The target is the sulfurtransferase TusD from Oceanospirillaceae, a member of a bacterial protein family that relays sulfur for tRNA modification.

Target sequence: MSDQSKTFSLFITSSPWSSQAHITALNFAKSIIKQNHKLYRVFFYGDATHVGTGAGVAPQDELDLPKEWQVLAEQNAVDLVICISAGIKRGILDSTEQTRYSAIASTINPGFELSGLGQMVDAIIQSDRVISF

The starting design is an 89-residue minibinder: QNHILEQFLHLIQILFKEAREEDEDFDPSEFAMKMIDMFLEAVKESGEELDENGYAILRAMKEFFSGKDLSYEELMEFLQKIIELIENN

The predicted pose of the binder on its target:
Amino acid sequence: MSDQSKTFSLFITSSPWSSQAHITALNFAKSIIKQNHKLYRVFFYGDATHVGTGAGVAPQDELDLPKEWQVLAEQNAVDLVICISAGIKRGILDSTEQTRYSAIASTINPGFELSGLGQMVDAIIQSDRVISF
Amino acid sequence: QNHILEQFLHLIQILFKEAREEDEDFDPSEFAMKMIDMFLEAVKESGEELDENGYAILRAMKEFFSGKDLSYEELMEFLQKIIELIENN
């Protein structure tokens, strides 16, 4: 056996609803797990932060990307991190940021966490590979 | 040897592109310096070590960015050259 288990993290900037790259990232994440590698963290930046919404409704004929990520993370103990600056700008708020900005709602899907770029820097240090989408 | 440094530099390149699109007042030199400080702190906290060349590269980058008003294109070109140097050595 020449291959060892590796640790991966993903850095995703592609939109969950207007870019095929986001779907490719999800499929890559599933492949990492299927091949007995570790998925340490998935970090969402820019338009990818929309995936953290608990307020969206997927049409019946479309993939429910927030749910797909949530299920994958729950089953495999994967950290799903929404960049806080990019996320709050796009209306992705937890109860802390809702209160801080006096926003009308806390919208984040419970499977995701708002945090800063320090979490992505940590992922670089903790992972053998970091892949961007 | 400098695997985490190489991945960090690739991350900065992606972030330059995305952050420029997010904020028209984006200052690439200030951003790069903040990211380097964050990376060095994370390396220290993790107990990981860069080799001496990795630390020297980061110090040189901070000195290069300090007090300069570099364009986005100049910074991207600079980052690409550093990445190529690390990959080829």

The site on TusD includes a helix bearing Leu117, Gly118, Met120, Val121, Asp122, Ile124, Ile125 and Gln126, beside strands that supply Phe11, Tyr45, Arg129 and Val130. Lys89 and Arg90 add positive charge at one edge. The binder meets this surface with its first two helices. Every structure and binding effect described here is computed, not measured. Each design is built on the current lead, initially the starting design, and compared with it.

What happens when histidine 3 goes to phenylalanine, glutamine 7 to asparagine and glutamate 22 to lysine? In the binder's first helix, His3 and Gln7 hydrogen-bond to the target's backbone at Asp128 and Val130, while Glu22 forms salt bridges with Lys89 and Arg90.

Prediction: The design is expected to bind more weakly. Both of those hydrogen bonds disappear, and Lys22, though it pairs with the target's Asp47, brings positive charge close to Arg90. Any of these changes could contribute.

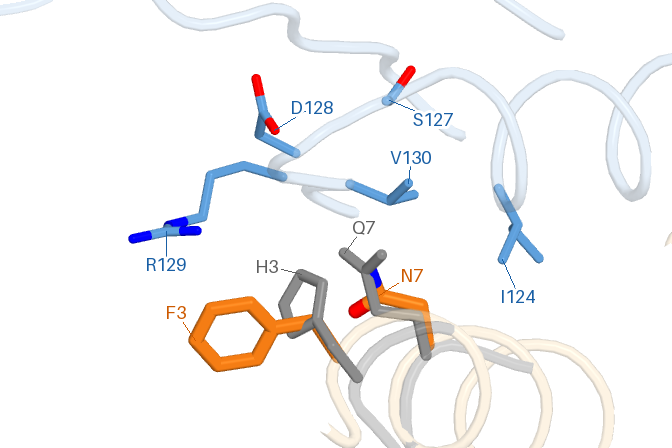
Glutamine 7 to asparagine and histidine 3 to phenylalanine near the target's Asp128, Arg129 and Val130, with old side chains gray, new ones orange and target residues blue. Throughout, dashed lines are the polar contacts of just the one model drawn; the text counts only contacts that most of the models share.

How does the binder respond to phenylalanine 8 to tyrosine, methionine 35 to tryptophan and methionine 38 to phenylalanine? Phe8 rests on the target's Ile124. In the second helix, Met35 grazes Leu117 and Val121, and Met38 lies across Leu117, Gly118 and Val121.

Prediction: These swaps are expected to hurt badly. No reliable binding arrangement emerges. Extra bulk may crowd the target helix, but the individual effects cannot be separated.

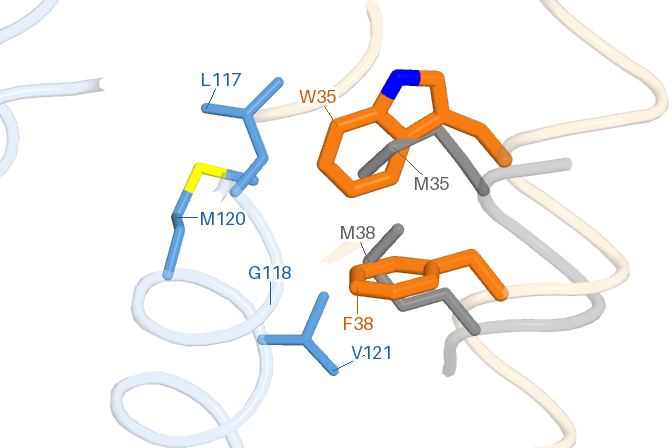
Methionine 38 to phenylalanine and methionine 35 to tryptophan beside the target's Leu117, Gly118 and Val121.

What about alanine 19 to tyrosine, methionine 38 to phenylalanine and valine 43 to leucine? Ala19 only brushes the target's Tyr45, Met38 covers Leu117, Gly118 and Val121, and Val43 touches Ile125.

Prediction: Weaker binding is predicted. Tyr19 hydrogen-bonds to Ser85 and reaches Leu117, and Leu43 keeps Ile125, but Phe38 retains only Gly118. The binder's Ile14 and Leu15 also leave the target's Phe11, suggesting that the first helix shifts.

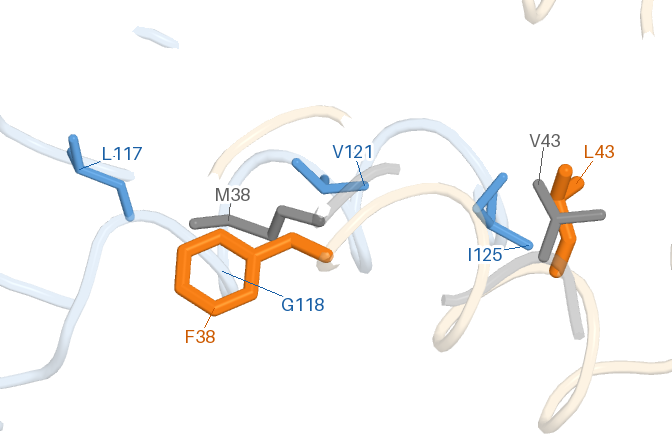
Methionine 38 to phenylalanine and valine 43 to leucine with the target's Leu117, Gly118, Val121 and Ile125.

Where do isoleucine 4 to methionine, phenylalanine 31 to leucine and alanine 42 to asparagine take the design? Ile4 sits against the target's Ile125 and Phe31 against Leu117, while Ala42 is just within reach of Val121 and Ile125.

Prediction: The combination is expected to hurt. Met4 keeps Ile125, but Leu31 hardly reaches Leu117, and Asn42 presses a polar amide against Val121 and Ile125. Thinner hydrophobic packing and a poorly matched amide are both plausible costs.

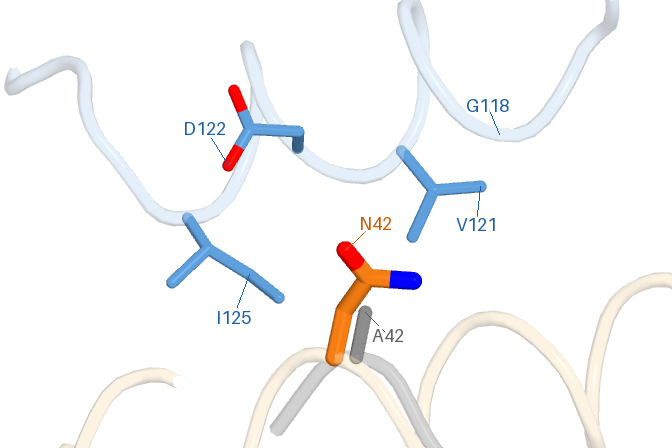
Alanine 42 to asparagine near the target's Val121, Asp122 and Ile125.

What does serine 46 to tyrosine do? Ser46, in the binder's second helix, makes only glancing contact with the target's Ile125 and Gln126.

Prediction: This design is predicted to bind more weakly. Tyr46 hydrogen-bonds to Asp122 and lies against it and Ile125, but the binder's Val43 loses Ile125. The ring may be gaining its contacts at a neighbor's expense.

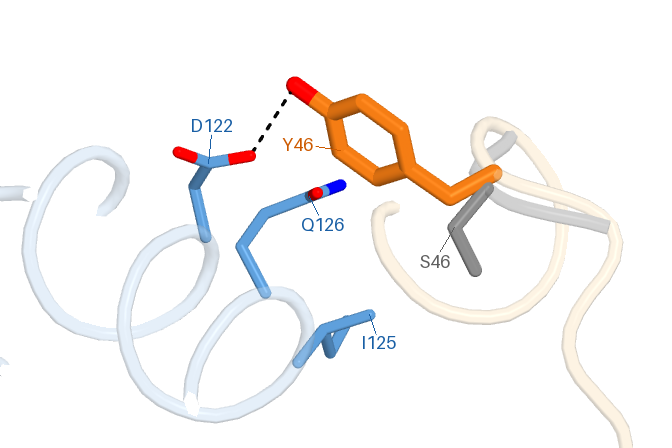
Serine 46 to tyrosine beside the target's Asp122, Ile125 and Gln126.

How does phenylalanine 31 to valine fare? The ring of Phe31 leans on the target's Leu117.

Prediction: The swap is expected to hurt. Val31 has no lasting contact with the target, and Val43 slips off Ile125. Valine, like leucine before it, seems too short to cover Leu117.

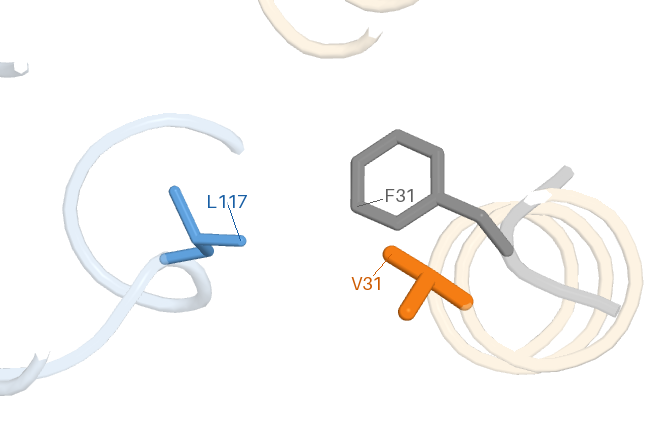
Phenylalanine 31 to valine with the target's Leu117.

What follows from phenylalanine 8 to lysine? Phe8 extends from the first helix onto the target's Ile124.

Prediction: Binding is predicted to be much weaker, and the complex has no dependable modelled arrangement. Replacing a hydrophobic ring with a charge is probably costly against Ile124, and may also disturb the binder's own packing.

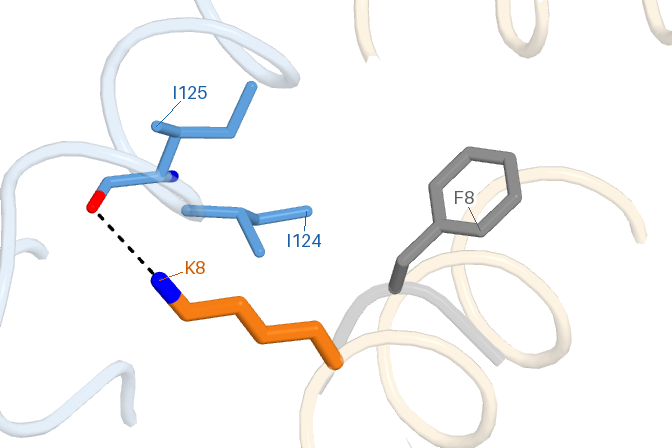
Phenylalanine 8 to lysine near the target's Ile124 and Ile125.

What is the effect of isoleucine 14 to phenylalanine? Ile14, midway along the first helix, touches the target's Phe11.

Prediction: The design is expected to bind more weakly. Phe14 keeps that contact and adds Thr13 and Ser132, so the contacts alone do not explain the decline.

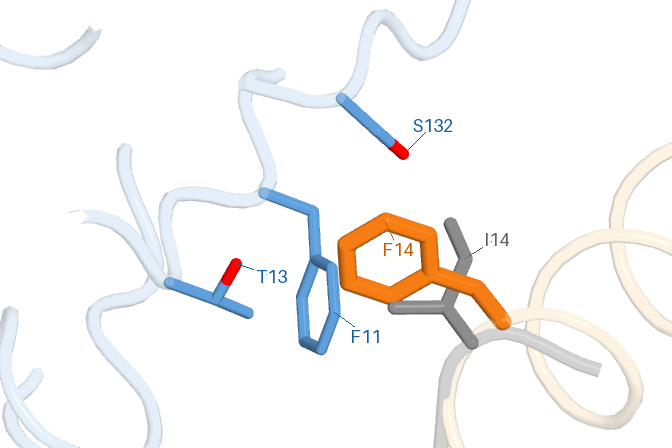
Isoleucine 14 to phenylalanine with the target's Phe11, Thr13 and Ser132.

How do isoleucine 4 to valine, leucine 11 to tyrosine and phenylalanine 31 to methionine work together? Ile4 meets the target's Ile125, Leu11 nestles among Phe11, Met120 and Ile124, and Phe31 covers Leu117.

Prediction: They are expected to hurt severely, leaving no trustworthy model of the complex. A large ring with a hydroxyl may fit poorly in the hydrophobic space at position 11, though the other swaps could share the blame.

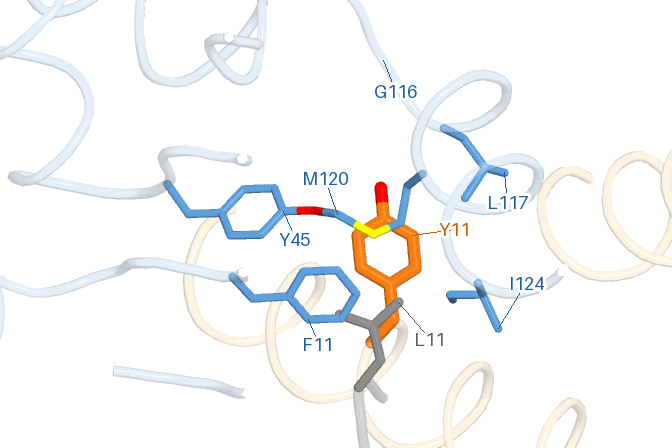
Leucine 11 to tyrosine among the target's Phe11, Tyr45, Leu117, Met120 and Ile124.

What does methionine 38 to phenylalanine do alone? Met38 stretches over the target's Leu117, Gly118 and Val121.

Prediction: Much weaker binding is predicted. Phe38 touches only Gly118, suggesting that a rigid ring cannot follow this helix surface as flexible methionine does. The same swap costs less alongside Tyr19 and Leu43, so its surroundings appear to matter.

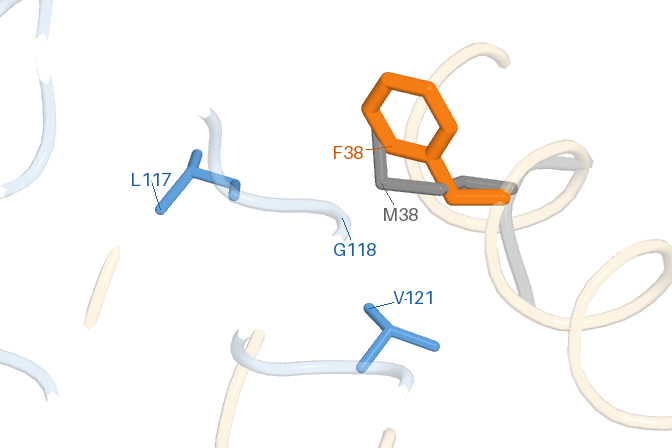
Methionine 38 to phenylalanine against the target's Leu117, Gly118 and Val121.

And glutamate 30 to alanine? Glu30 belongs to the second helix and has no persistent contact with the target.

Prediction: Binding is expected to stay about the same, and the swap is not kept. Ala30 also stays clear of the target. The binder's Met38 loses Gly118, apparently at little cost.

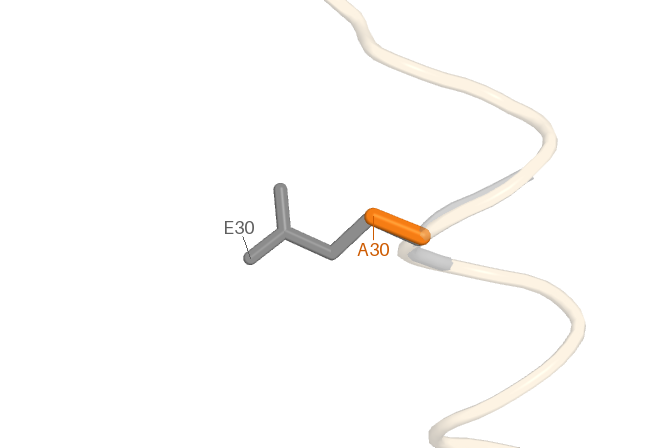
Glutamate 30 to alanine, with no target residue near enough to be drawn.

What comes of valine 43 to glutamine? Val43 sets its small, branched side chain against the target's Ile125.

Prediction: This swap is expected to hurt a great deal. Gln43 scarcely touches Ile125, and Met38 again loses Gly118. A polar amide is probably a poor replacement for hydrophobic packing on that isoleucine.

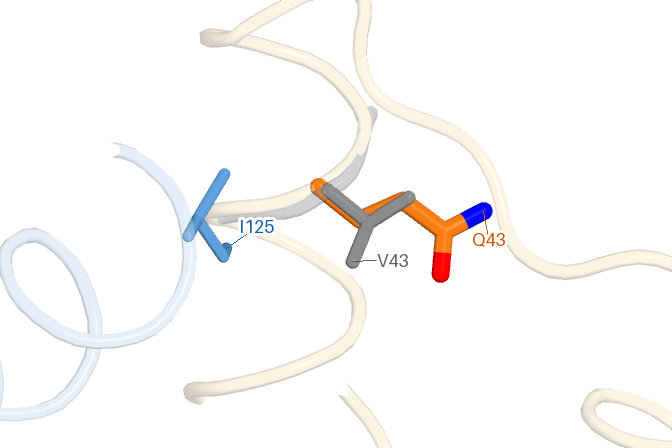
Valine 43 to glutamine beside the target's Ile125.

What if leucine 15 goes to phenylalanine, glutamate 22 to serine and methionine 38 to tyrosine? Leu15 contacts the target's Phe11, Tyr45 and Leu117, Glu22 pairs with Lys89 and Arg90, and Met38 spans Leu117, Gly118 and Val121.

Prediction: The design is predicted to bind more weakly. Phe15 keeps the same partners, but Ser22 gives up the salt bridges, Tyr38 misses Leu117 and Val43 leaves Ile125. These losses may outweigh a new hydrogen bond from the binder's Glu18 to Thr13.

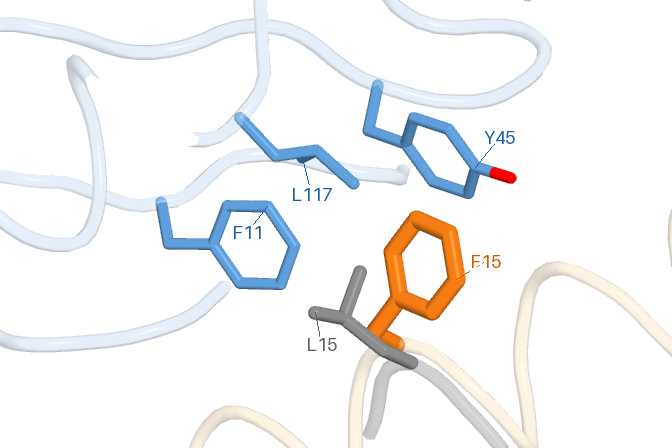
Leucine 15 to phenylalanine with the target's Phe11, Tyr45 and Leu117.

How does aspartate 25 to asparagine turn out? Asp25 lies in the loop between the first two helices, without a regular partner on the target.

Prediction: Little change in binding is expected, and the current lead stays. Asn25 finds no partner either, which may be why its charge matters little. Met38 drifts off Gly118 and Val121 without a clear penalty.

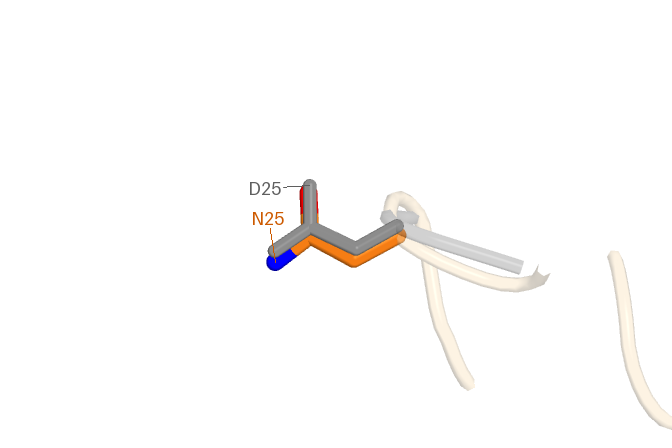
Aspartate 25 to asparagine, with no target residue close enough to appear.

What about histidine 3 to tryptophan, glutamine 7 to phenylalanine and leucine 15 to valine? His3 and Gln7 touch the target's Arg129 and hydrogen-bond to the nearby backbone, while Leu15 meets Phe11, Tyr45 and Leu117.

Prediction: Together they are expected to hurt. Trp3 spreads from Ser127 to Val130, and Phe7 reaches Phe11, Ile124 and Val130, but neither keeps its backbone hydrogen bond. Val15 loses Phe11, and the binder's Leu11 and Phe31 lose Ile124 and Leu117. The new aromatic contacts seem not to repay these losses.

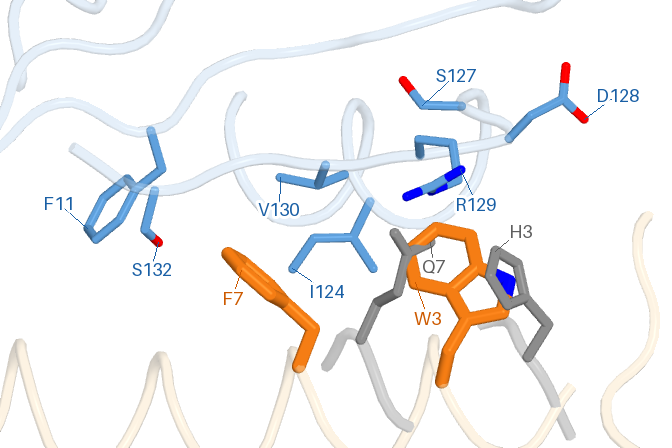
Glutamine 7 to phenylalanine and histidine 3 to tryptophan near the target's Phe11, Ile124, Asp128, Arg129 and Val130.

How do isoleucine 4 to leucine, glutamine 7 to methionine and glutamate 18 to asparagine fare? Ile4 touches the target's Ile125, Gln7 touches Arg129 and hydrogen-bonds to Val130, and Glu18 rests on Thr13 and Tyr45.

Prediction: Binding is predicted to weaken. Leu4 moves to Ile124, Asn18 keeps its neighbors, and Met7 lies on Ile124 and Val130 without the hydrogen bond. Every replacement of Gln7 loses that bond, which hints at its value, although none is tested alone.

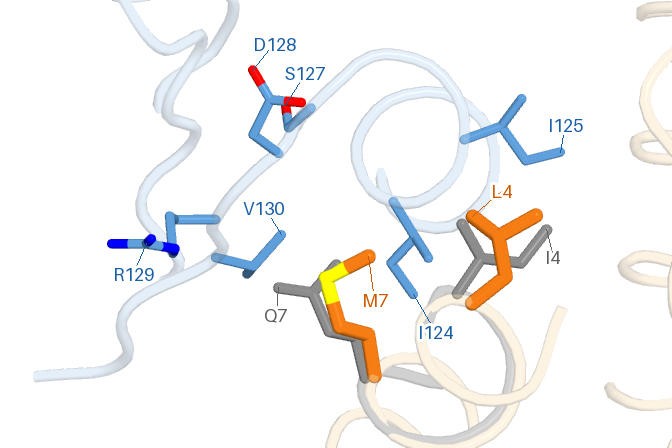
Glutamine 7 to methionine and isoleucine 4 to leucine near the target's Ile124, Ile125, Arg129 and Val130.

What does leucine 11 to valine do? The binder's Leu11 sits among the target's Phe11, Met120 and Ile124.

Prediction: This design is predicted to bind more tightly and becomes the current lead. Val11 gives up Met120 but keeps Phe11 and Ile124, while Gln7 gains hydrogen bonds to the backbone of Ile124 and Ser127. The smaller side chain may let the first helix settle closer to the target.

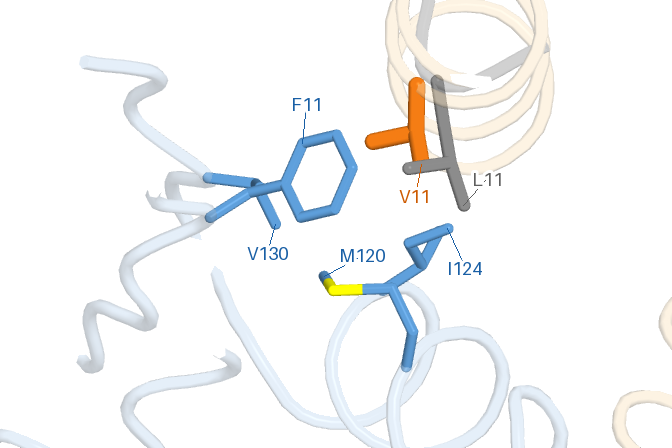
Leucine 11 to valine among the target's Phe11, Met120, Ile124 and Val130.

With Val11 in place, what happens when glutamate 24 goes to proline, valine 43 to leucine and serine 46 to arginine? Glu24 is a loop residue with no stable target contact, Val43 touches the target's Ile125, and Ser46 skims Ile125 and Gln126.

Prediction: The swaps are expected to help, and all are carried into the current lead. Arg46 forms a salt bridge with Asp122, hydrogen-bonds to Tyr40 and lies along Ile125 and Gln126. Unlike tyrosine, it complements the charge of Asp122. Leu43 holds Ile125, which the binder's Glu48 also touches, and Pro24 may stiffen the loop without meeting the target. No swap is isolated, so the credit belongs to the set.

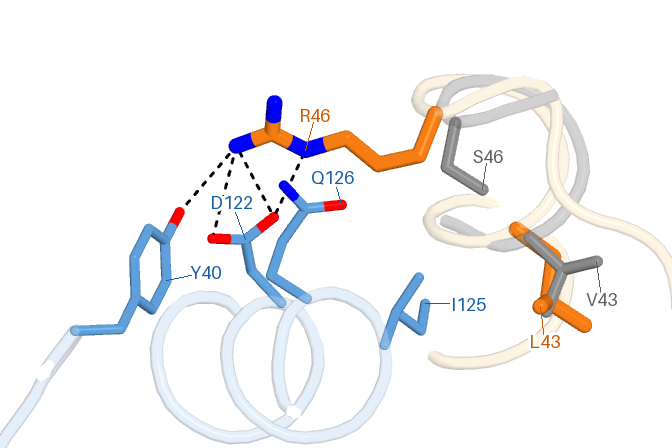
Serine 46 to arginine and valine 43 to leucine with the target's Tyr40, Asp122, Ile125 and Gln126.

That design is the best overall. It carries Val11, Pro24, Leu43 and Arg46, has a confidently modelled interface, and is predicted to bind much more tightly than the starting design.

Final sequence: QNHILEQFLHVIQILFKEAREEDPDFDPSEFAMKMIDMFLEALKERGEELDENGYAILRAMKEFFSGKDLSYEELMEFLQKIIELIENN

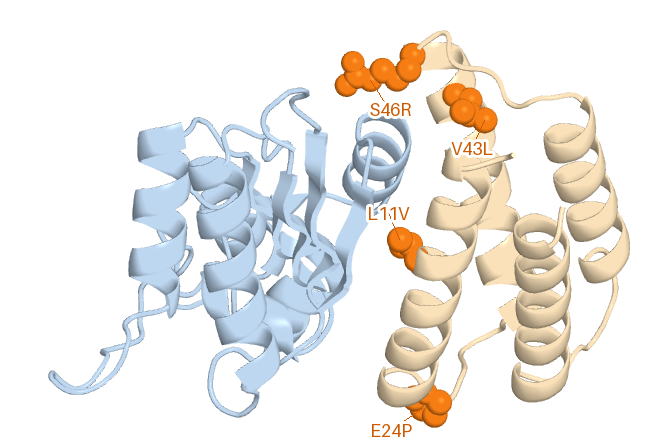
The whole final complex, with the target pale blue, the binder pale orange and side chains that differ from the start as orange spheres.

For this target, the predictions favor a closely fitted hydrophobic center. On the binder's first helix, that means Ile4 against the target's Ile125, Phe8 against Ile124, and a compact Val11 with Ile14 and Leu15 around the target's Phe11. On the second, it means the long reach of Phe31 to Leu117, a flexible Met38 over Leu117 and Val121, Phe39 against Val121 and Ile125, and an aliphatic residue at position 43 on Ile125.

Around that center, the favored designs have matched polar groups, though the evidence comes from combined swaps: His3 and Gln7 for the target's backbone, an acidic Glu22 for Lys89 and Arg90, and a basic Arg46 for Asp122. Removing the charge at binder position 25 or 30 makes little predicted difference. The predictions argue against lysine at position 8, glutamine at 43, a short side chain at 31, and aromatic rings at 14, 38 or 46, even where a ring touches more of the target.